The target is a histone acetyltransferase from Rhabditida, possibly a single domain of it.

Target sequence: MTFDIVGSLPTPDPPALSKPWHQSVNKDLRNHIVGKIVKEIFPSIDSAAMQDQRIKDLILYARKVEKERFETASDKEEYYYLLAEHIYKIRKYLQEKKNRRLEQSQRSGDDPSLPSL

Starting binder sequence: MESLEEQIEKLVREYKRIMKAIKRRLIKKSKDPELRELIIFLQEFMEDALKFTMKIIIERDKEKSKQ

Predicted starting complex, target first:
Amino acid sequence: MTFDIVGSLPTPDPPALSKPWHQSVNKDLRNHIVGKIVKEIFPSIDSAAMQDQRIKDLILYARKVEKERFETASDKEEYYYLLAEHIYKIRKYLQEKKNRRLEQSQRSGDDPSLPSL
Amino acid sequence: MESLEEQIEKLVREYKRIMKAIKRRLIKKSKDPELRELIIFLQEFMEDALKFTMKIIIERDKEKSKQ
Repeated sequence: MTFDIVGSLPTPDPPALSKPWHQSVNKDLRNHIVGKIVKEIFPSIDSAAMQDQRIKDLILYARKVEKERFETASDKEEYYYLLAEHIYKIRKYLQEKKNRRLEQSQRSGDDPSLPSL
Repeated sequence: MESLEEQIEKLVREYKRIMKAIKRRLIKKSKDPELRELIIFLQEFMEDALKFTMKIIIERDKEKSKQ
């Protein structure tokens, strides 16, 4: 019933230049974070969706986002912060996009309860 | 040989330390009202990472018990 995208992901690539803190981060955790990025954009992902090229491209994007931060962060604290910040920004972007669609569909109405962004 | 309980306690201390360090960085960088929302999201992110890593540790301990 529950689809576990982590089990479908390849092992994360090793970093181009290893840092001491890299050894303390479990590879399965890295892939868990990749899955969180994917589900932030497409929360209803399932095994059928894994056959869609757009989902495959999303997974490649998510893996790149995680790898770049793993390679560039100077410590584990910065790694977690950069990933959490990125996912937060994705969430805010999607919320703003949804709000703009709602405003466009309701522009002909005078509903003061909706944000005017 | 660390017991399961010692491994979990150590993991929890590490995640608390990481969360505290990140909050310090955020306070220095922003006086924005959005800082609170980001901190809440970060707490949720770190809790999820902690729970996932605990699951791995517990599963490894169960595998050792079978052998």

All structures and effects described here are model predictions, and none has been tested in an experiment.

Incorporating Leu38→Arg into the binder is predicted to boost affinity. On the binder's second helix, leucine rests against target Tyr88. Arginine keeps that contact and adds a salt bridge to target Glu85, so the gain plausibly comes from pairing a long aliphatic stem with a positive tip. Elsewhere, binder Glu34 gains a hydrogen bond to target Tyr88 and binder Glu44 pairs with target Arg91, while binder Arg25 loses its bridges to target Asp75 and Glu77. This candidate becomes the baseline.

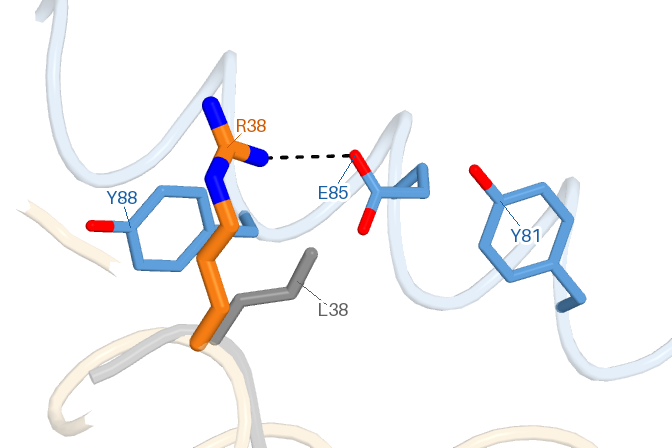
Leu38→Arg beside target Tyr81, Glu85 and Tyr88, with the old side chain gray, the new one orange and target residues blue. Each close-up shows one of several predicted models, with close polar atoms joined by dashes; only those that persist from model to model count as bonds in the text.

For the binder carrying Leu42→Trp/Phe52→His/Ile56→Ser, predicted association is strongly disfavored relative to the baseline. All three sit on the second helix. Leu42 only grazes target Ala84, whereas tryptophan presses against Tyr80, Tyr81, Ala84 and Glu85. His52 stays against target Leu29 and His32 but trades packing with Asp28 for a backbone hydrogen bond. Ser56 replaces packing against target Asn26 with hydrogen bonds to Asn26 and Asp28. Crowding or lost nonpolar surface could be responsible, but no single edit can be blamed.

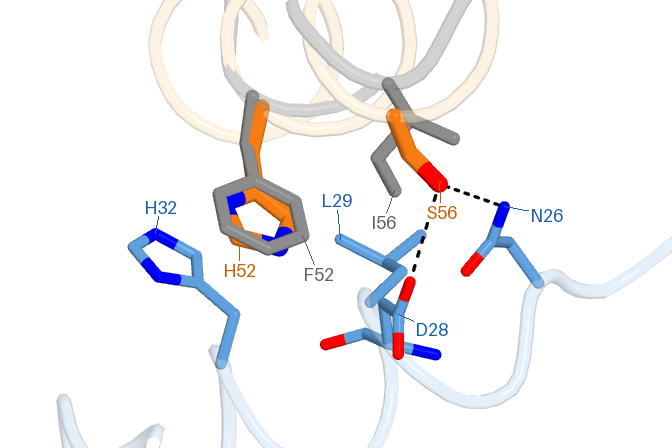
Phe52→His/Ile56→Ser with target Asn26, Asp28, Leu29 and His32.

Consider Ile22→Leu, which tends to leave modelled binding alone. This first-helix residue keeps target Tyr81 and exchanges Tyr80 for Glu77, apparently an even trade between similar side chains. The baseline keeps isoleucine.

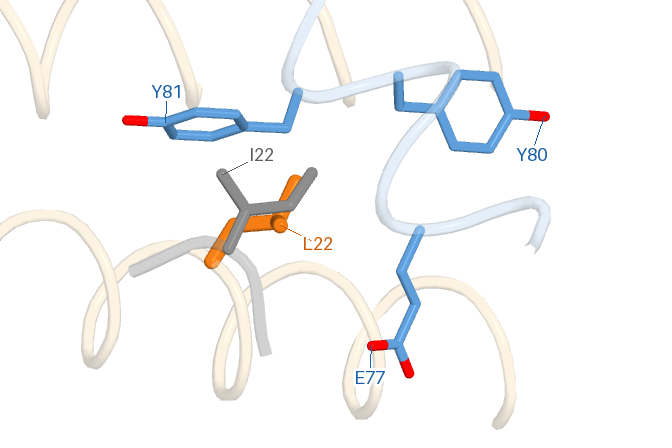
Ile22→Leu with target Glu77, Tyr80 and Tyr81.

Ala49→Asp is, by prediction, a probable wash. The second-helix alanine hardly reaches target Leu29 and Tyr80. Aspartate contacts both, hydrogen-bonds to Tyr80 and forms a salt bridge with target Lys36. Other polar contacts appear, but binder Phe45 and Asp48 lose packing against target Ile33 and His32, respectively. The cost of stripping water from a carboxylate may cancel the gains, and the edit is set aside.

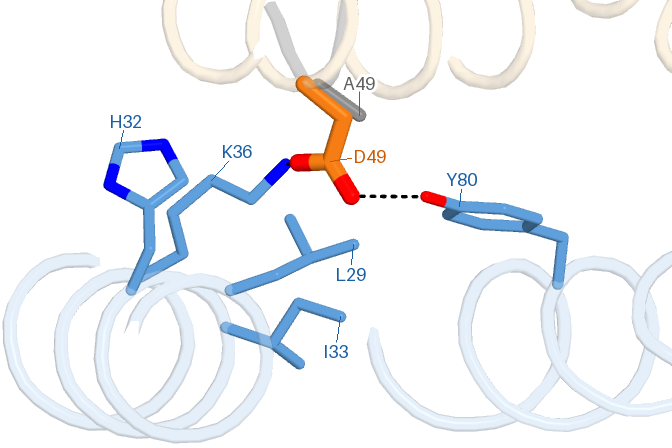
Ala49→Asp among target Leu29, His32, Ile33, Lys36 and Tyr80.

Incorporating Arg38→Tyr is expected to reduce affinity sharply. Tyrosine still lies against target Tyr88, and it touches Glu85 and hydrogen-bonds to its backbone, but the salt bridge disappears. So do the contacts that binder Glu34 and Glu44 gained with arginine. Since arginine outperforms both leucine and tyrosine, positive charge seems to matter here, and Arg38 stays.

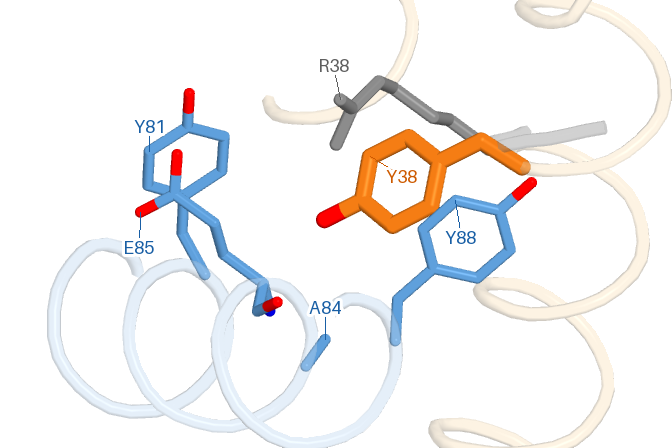
Arg38→Tyr with target Tyr81, Ala84, Glu85 and Tyr88.

For the binder carrying Arg25→Phe/Phe45→Glu/Asp48→Thr, computed association is heavily disfavored. The candidate cannot be placed reliably on the target, so its new contacts are unknown. In the baseline, first-helix Arg25 leans on target Tyr81. On the second helix, Phe45 nestles among target Ile33, Lys36, Tyr80, Ala84 and Ile87, and Asp48 bonds with target His32 and Lys36. A charge in Phe45's largely nonpolar pocket is a likely liability, though the edits are not separated. None is kept.

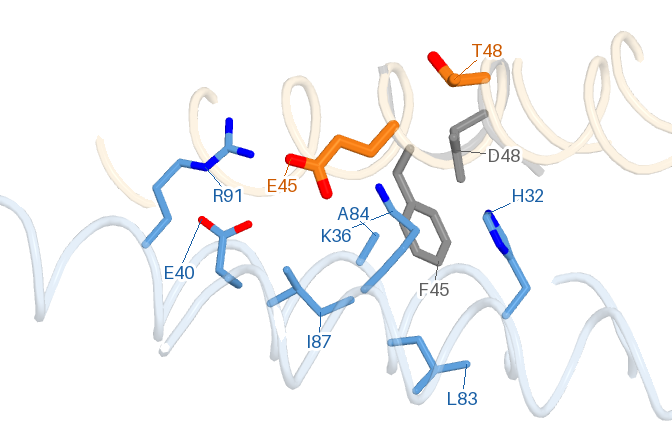
Phe45→Glu/Asp48→Thr, overlaid on the baseline pose, near target His32, Lys36, Ala84 and Ile87.

Consider Glu14→Ser, which worsens predicted binding. The first-helix glutamate forms a salt bridge with target Lys76, which the short, neutral serine scarcely reaches. Losing that charge pair probably explains the result, and Glu14 remains.

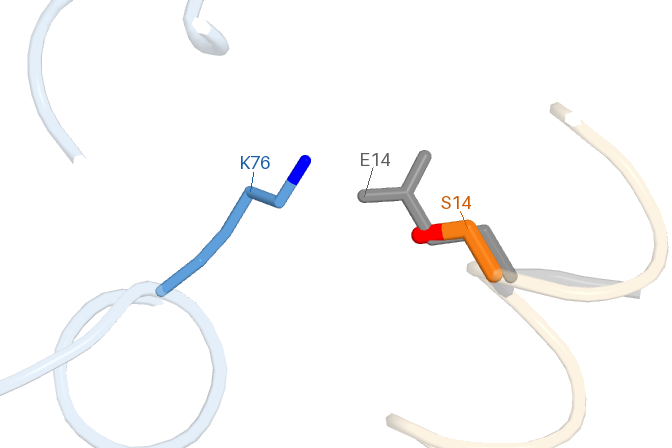
Glu14→Ser beside target Lys76.

Leu26→Ala is modelled as a probable impairment. Leucine on the first helix covers part of target Tyr81, while alanine only brushes it. The bridge from binder Glu44 to target Arg91 also goes, and closer contact between binder Leu42 and target Ala84 does not compensate. The tyrosine ring appears to need a sizeable partner, so Leu26 is retained.

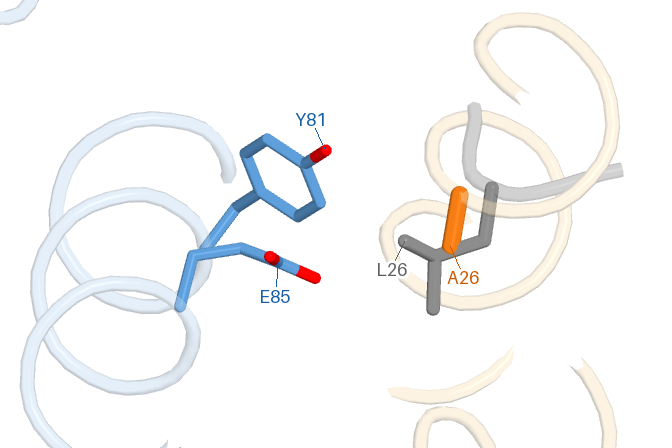
Leu26→Ala with target Tyr81 and Glu85.

Incorporating Glu34→Asp is predicted to raise affinity. Either acid hydrogen-bonds to target Tyr88 from the binder's loop, so the contacts do not explain the gain. Perhaps the shorter side chain gives up less freedom on binding. Asp34 joins Arg38 in the baseline.

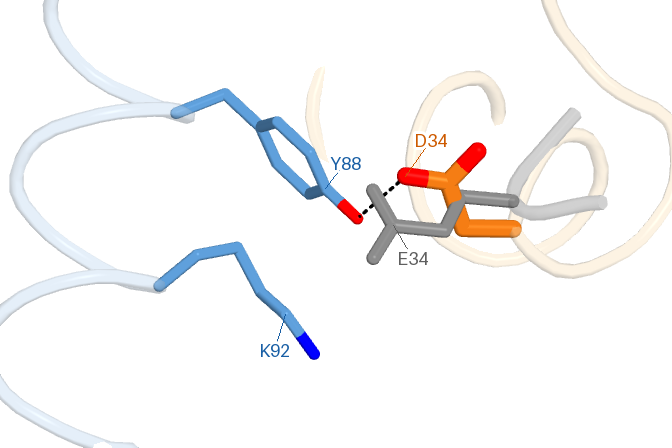
Glu34→Asp with target Tyr88 and Lys92.

For the binder carrying Ala21→Ile/Asp32→Gly/Ala49→Leu, modelled association is favored over the baseline. On the first helix, Ile21 settles against target Glu77, which alanine only skims. Loop position 32 has no lasting target contact before or after. Leu49 turns marginal contacts with target Leu29 and Tyr80 into firm packing and reaches Ile33, which binder Phe45 relinquishes. Binder Tyr15 and Ile18 also loosen from target Tyr80 and Lys76. Filling the space at position 49 without a charge would fit aspartate's neutral result, but the credit belongs to the group. All three edits enter the baseline.

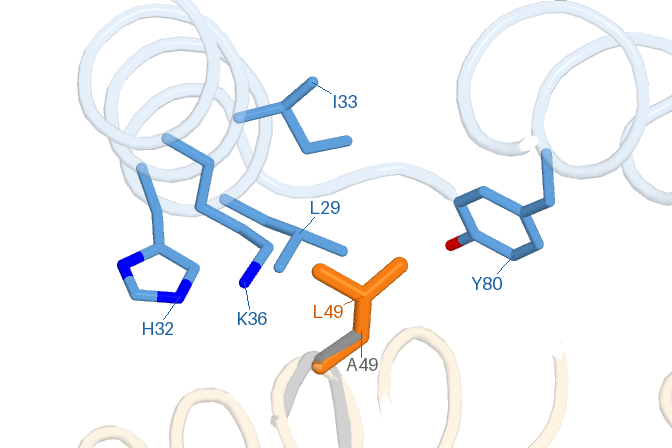
Ala49→Leu among target Leu29, His32, Ile33, Lys36 and Tyr80.

Consider Ile56→Leu, which leaves computed binding about the same. Isoleucine sits loosely near target Asn26, Asp28 and Leu29, and leucine fits more closely against the first two. These polar partners may offer little reward for hydrocarbon contact. Ile56 stays.

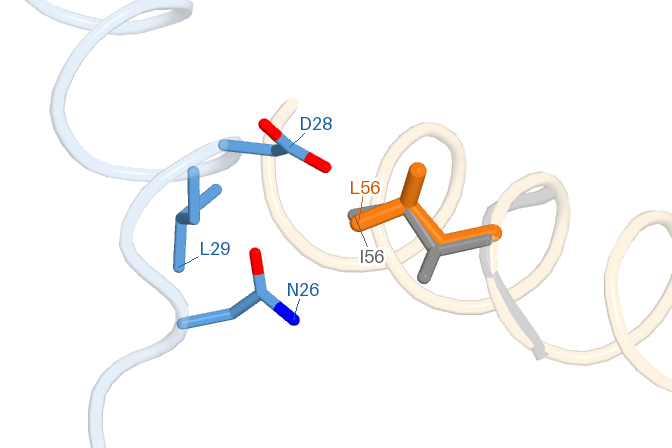
Ile56→Leu with target Asn26, Asp28 and Leu29.

The prediction for Lys62→Arg is a probable wash. Late in the second helix, neither side chain engages the target steadily, and the charge is preserved. The baseline is unchanged.

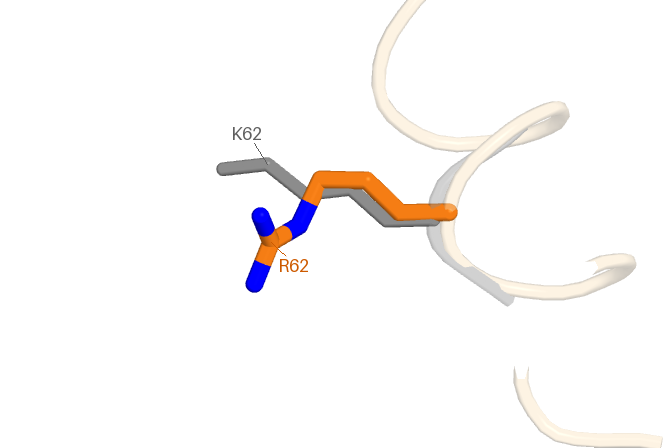
Lys62→Arg, with no target residue near enough to draw.

Incorporating Phe45→Gly is expected to reduce affinity. In the current baseline, the ring contacts target Lys36, Tyr80, Leu83, Ala84 and Ile87, whereas glycine retains only a faint touch on Lys36. This isolated edit supports Phe45 as an anchor: removing it probably empties the pocket, and glycine may also weaken the helix. Phenylalanine is kept.

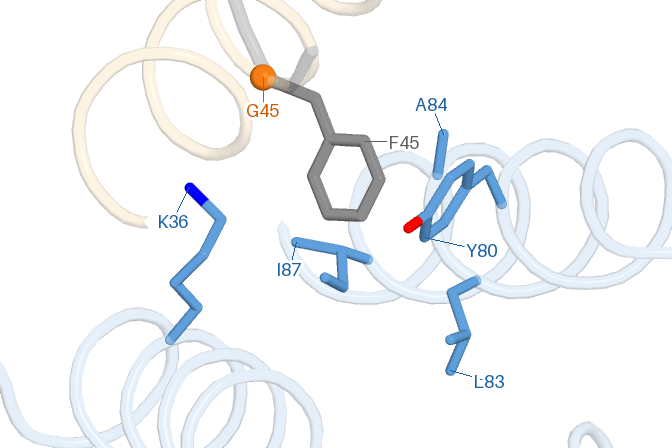
Phe45→Gly among target Lys36, Tyr80, Leu83, Ala84 and Ile87.

For the binder carrying Lys29→Leu, predicted association is on par with the baseline. From the first helix, leucine meets target Tyr81 more fully than lysine does. Binder Ile22, Arg25 and Leu26 already contact that residue, which may leave little to gain. The edit is not adopted.

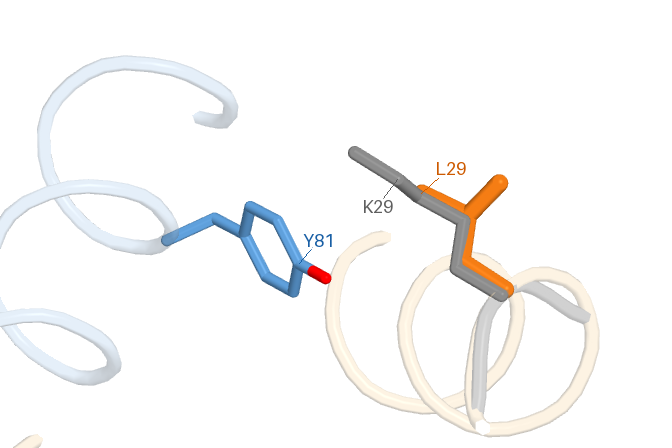
Lys29→Leu beside target Tyr81.

Consider Tyr15→Met/Glu37→Phe/Arg60→Gln, which tends to leave modelled binding alone. First-helix position 15 stays marginal to target Tyr80, as does second-helix position 60 to target Asn26. Phe37, also on the second helix, keeps contact with target Tyr88 but forfeits the salt bridge to Lys92. Binder Asp34 picks up that lysine, possibly offsetting the loss. None of these edits is carried forward.

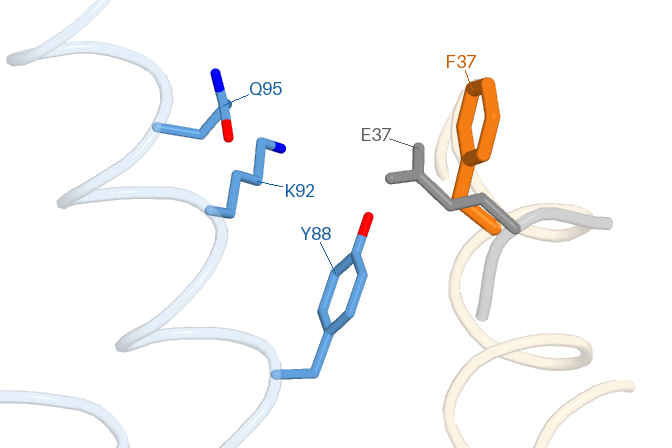
Glu37→Phe with target Tyr88, Lys92 and Gln95.

Thr53→Met is computed to be a probable wash. The second-helix threonine just skirts target Leu29, while methionine lies against both Leu29 and Asn26. Ordering a flexible side chain may cost what the extra contact earns, and Thr53 remains.

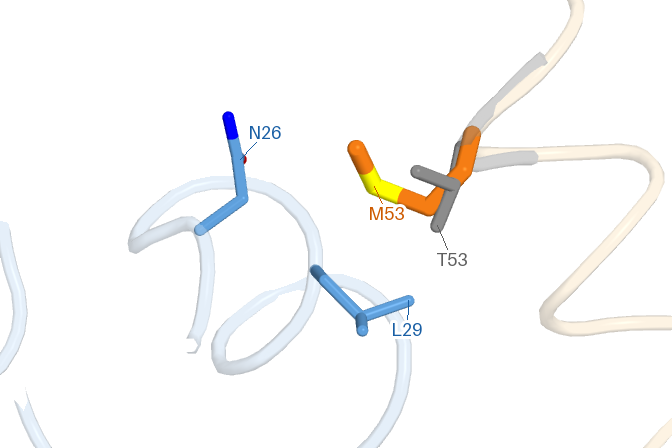
Thr53→Met with target Asn26 and Leu29.

The best design overall carries Ala21→Ile/Asp32→Gly/Glu34→Asp/Leu38→Arg/Ala49→Leu. It is predicted to bind far better than the starting binder, with a confidently modelled interface.

Final binder sequence: MESLEEQIEKLVREYKRIMKIIKRRLIKKSKGPDLRERIIFLQEFMEDLLKFTMKIIIERDKEKSKQ

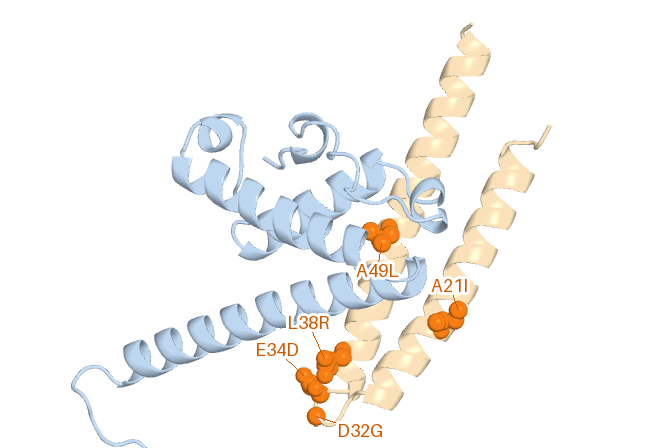
The whole final complex, with the target pale blue, the binder pale orange and side chains that differ from the start as orange spheres.

The predictions favor a nonpolar core on the binder's second helix. Phe45 fills the pocket around target Tyr80, Ala84 and Ile87, flanked by binder Phe41 against target Ile87 and Tyr88, and binder Phe52 against target Leu29 and His32. On the first helix, Ile18, Leu26 and either isoleucine or leucine at position 22 cover target Tyr80 and Tyr81. Binder Ile21 and Leu49 extend the packing, although they are supported only together with Gly32.

Around this core, the predictions favor complementary polar groups: binder Arg38 for target Glu85, binder Glu14 for target Lys76, and the short binder Asp34 for target Tyr88. The best design also pairs binder Asp48, Glu37 and Arg17 with target Lys36, Lys92 and Glu77, respectively.

They disfavor cutting back binder Phe45 or Leu26, removing the charge at position 14 or 38, and combined edits that make the aromatic anchors polar. Extra contact at binder positions 29, 53 and 56 brings no clear predicted benefit.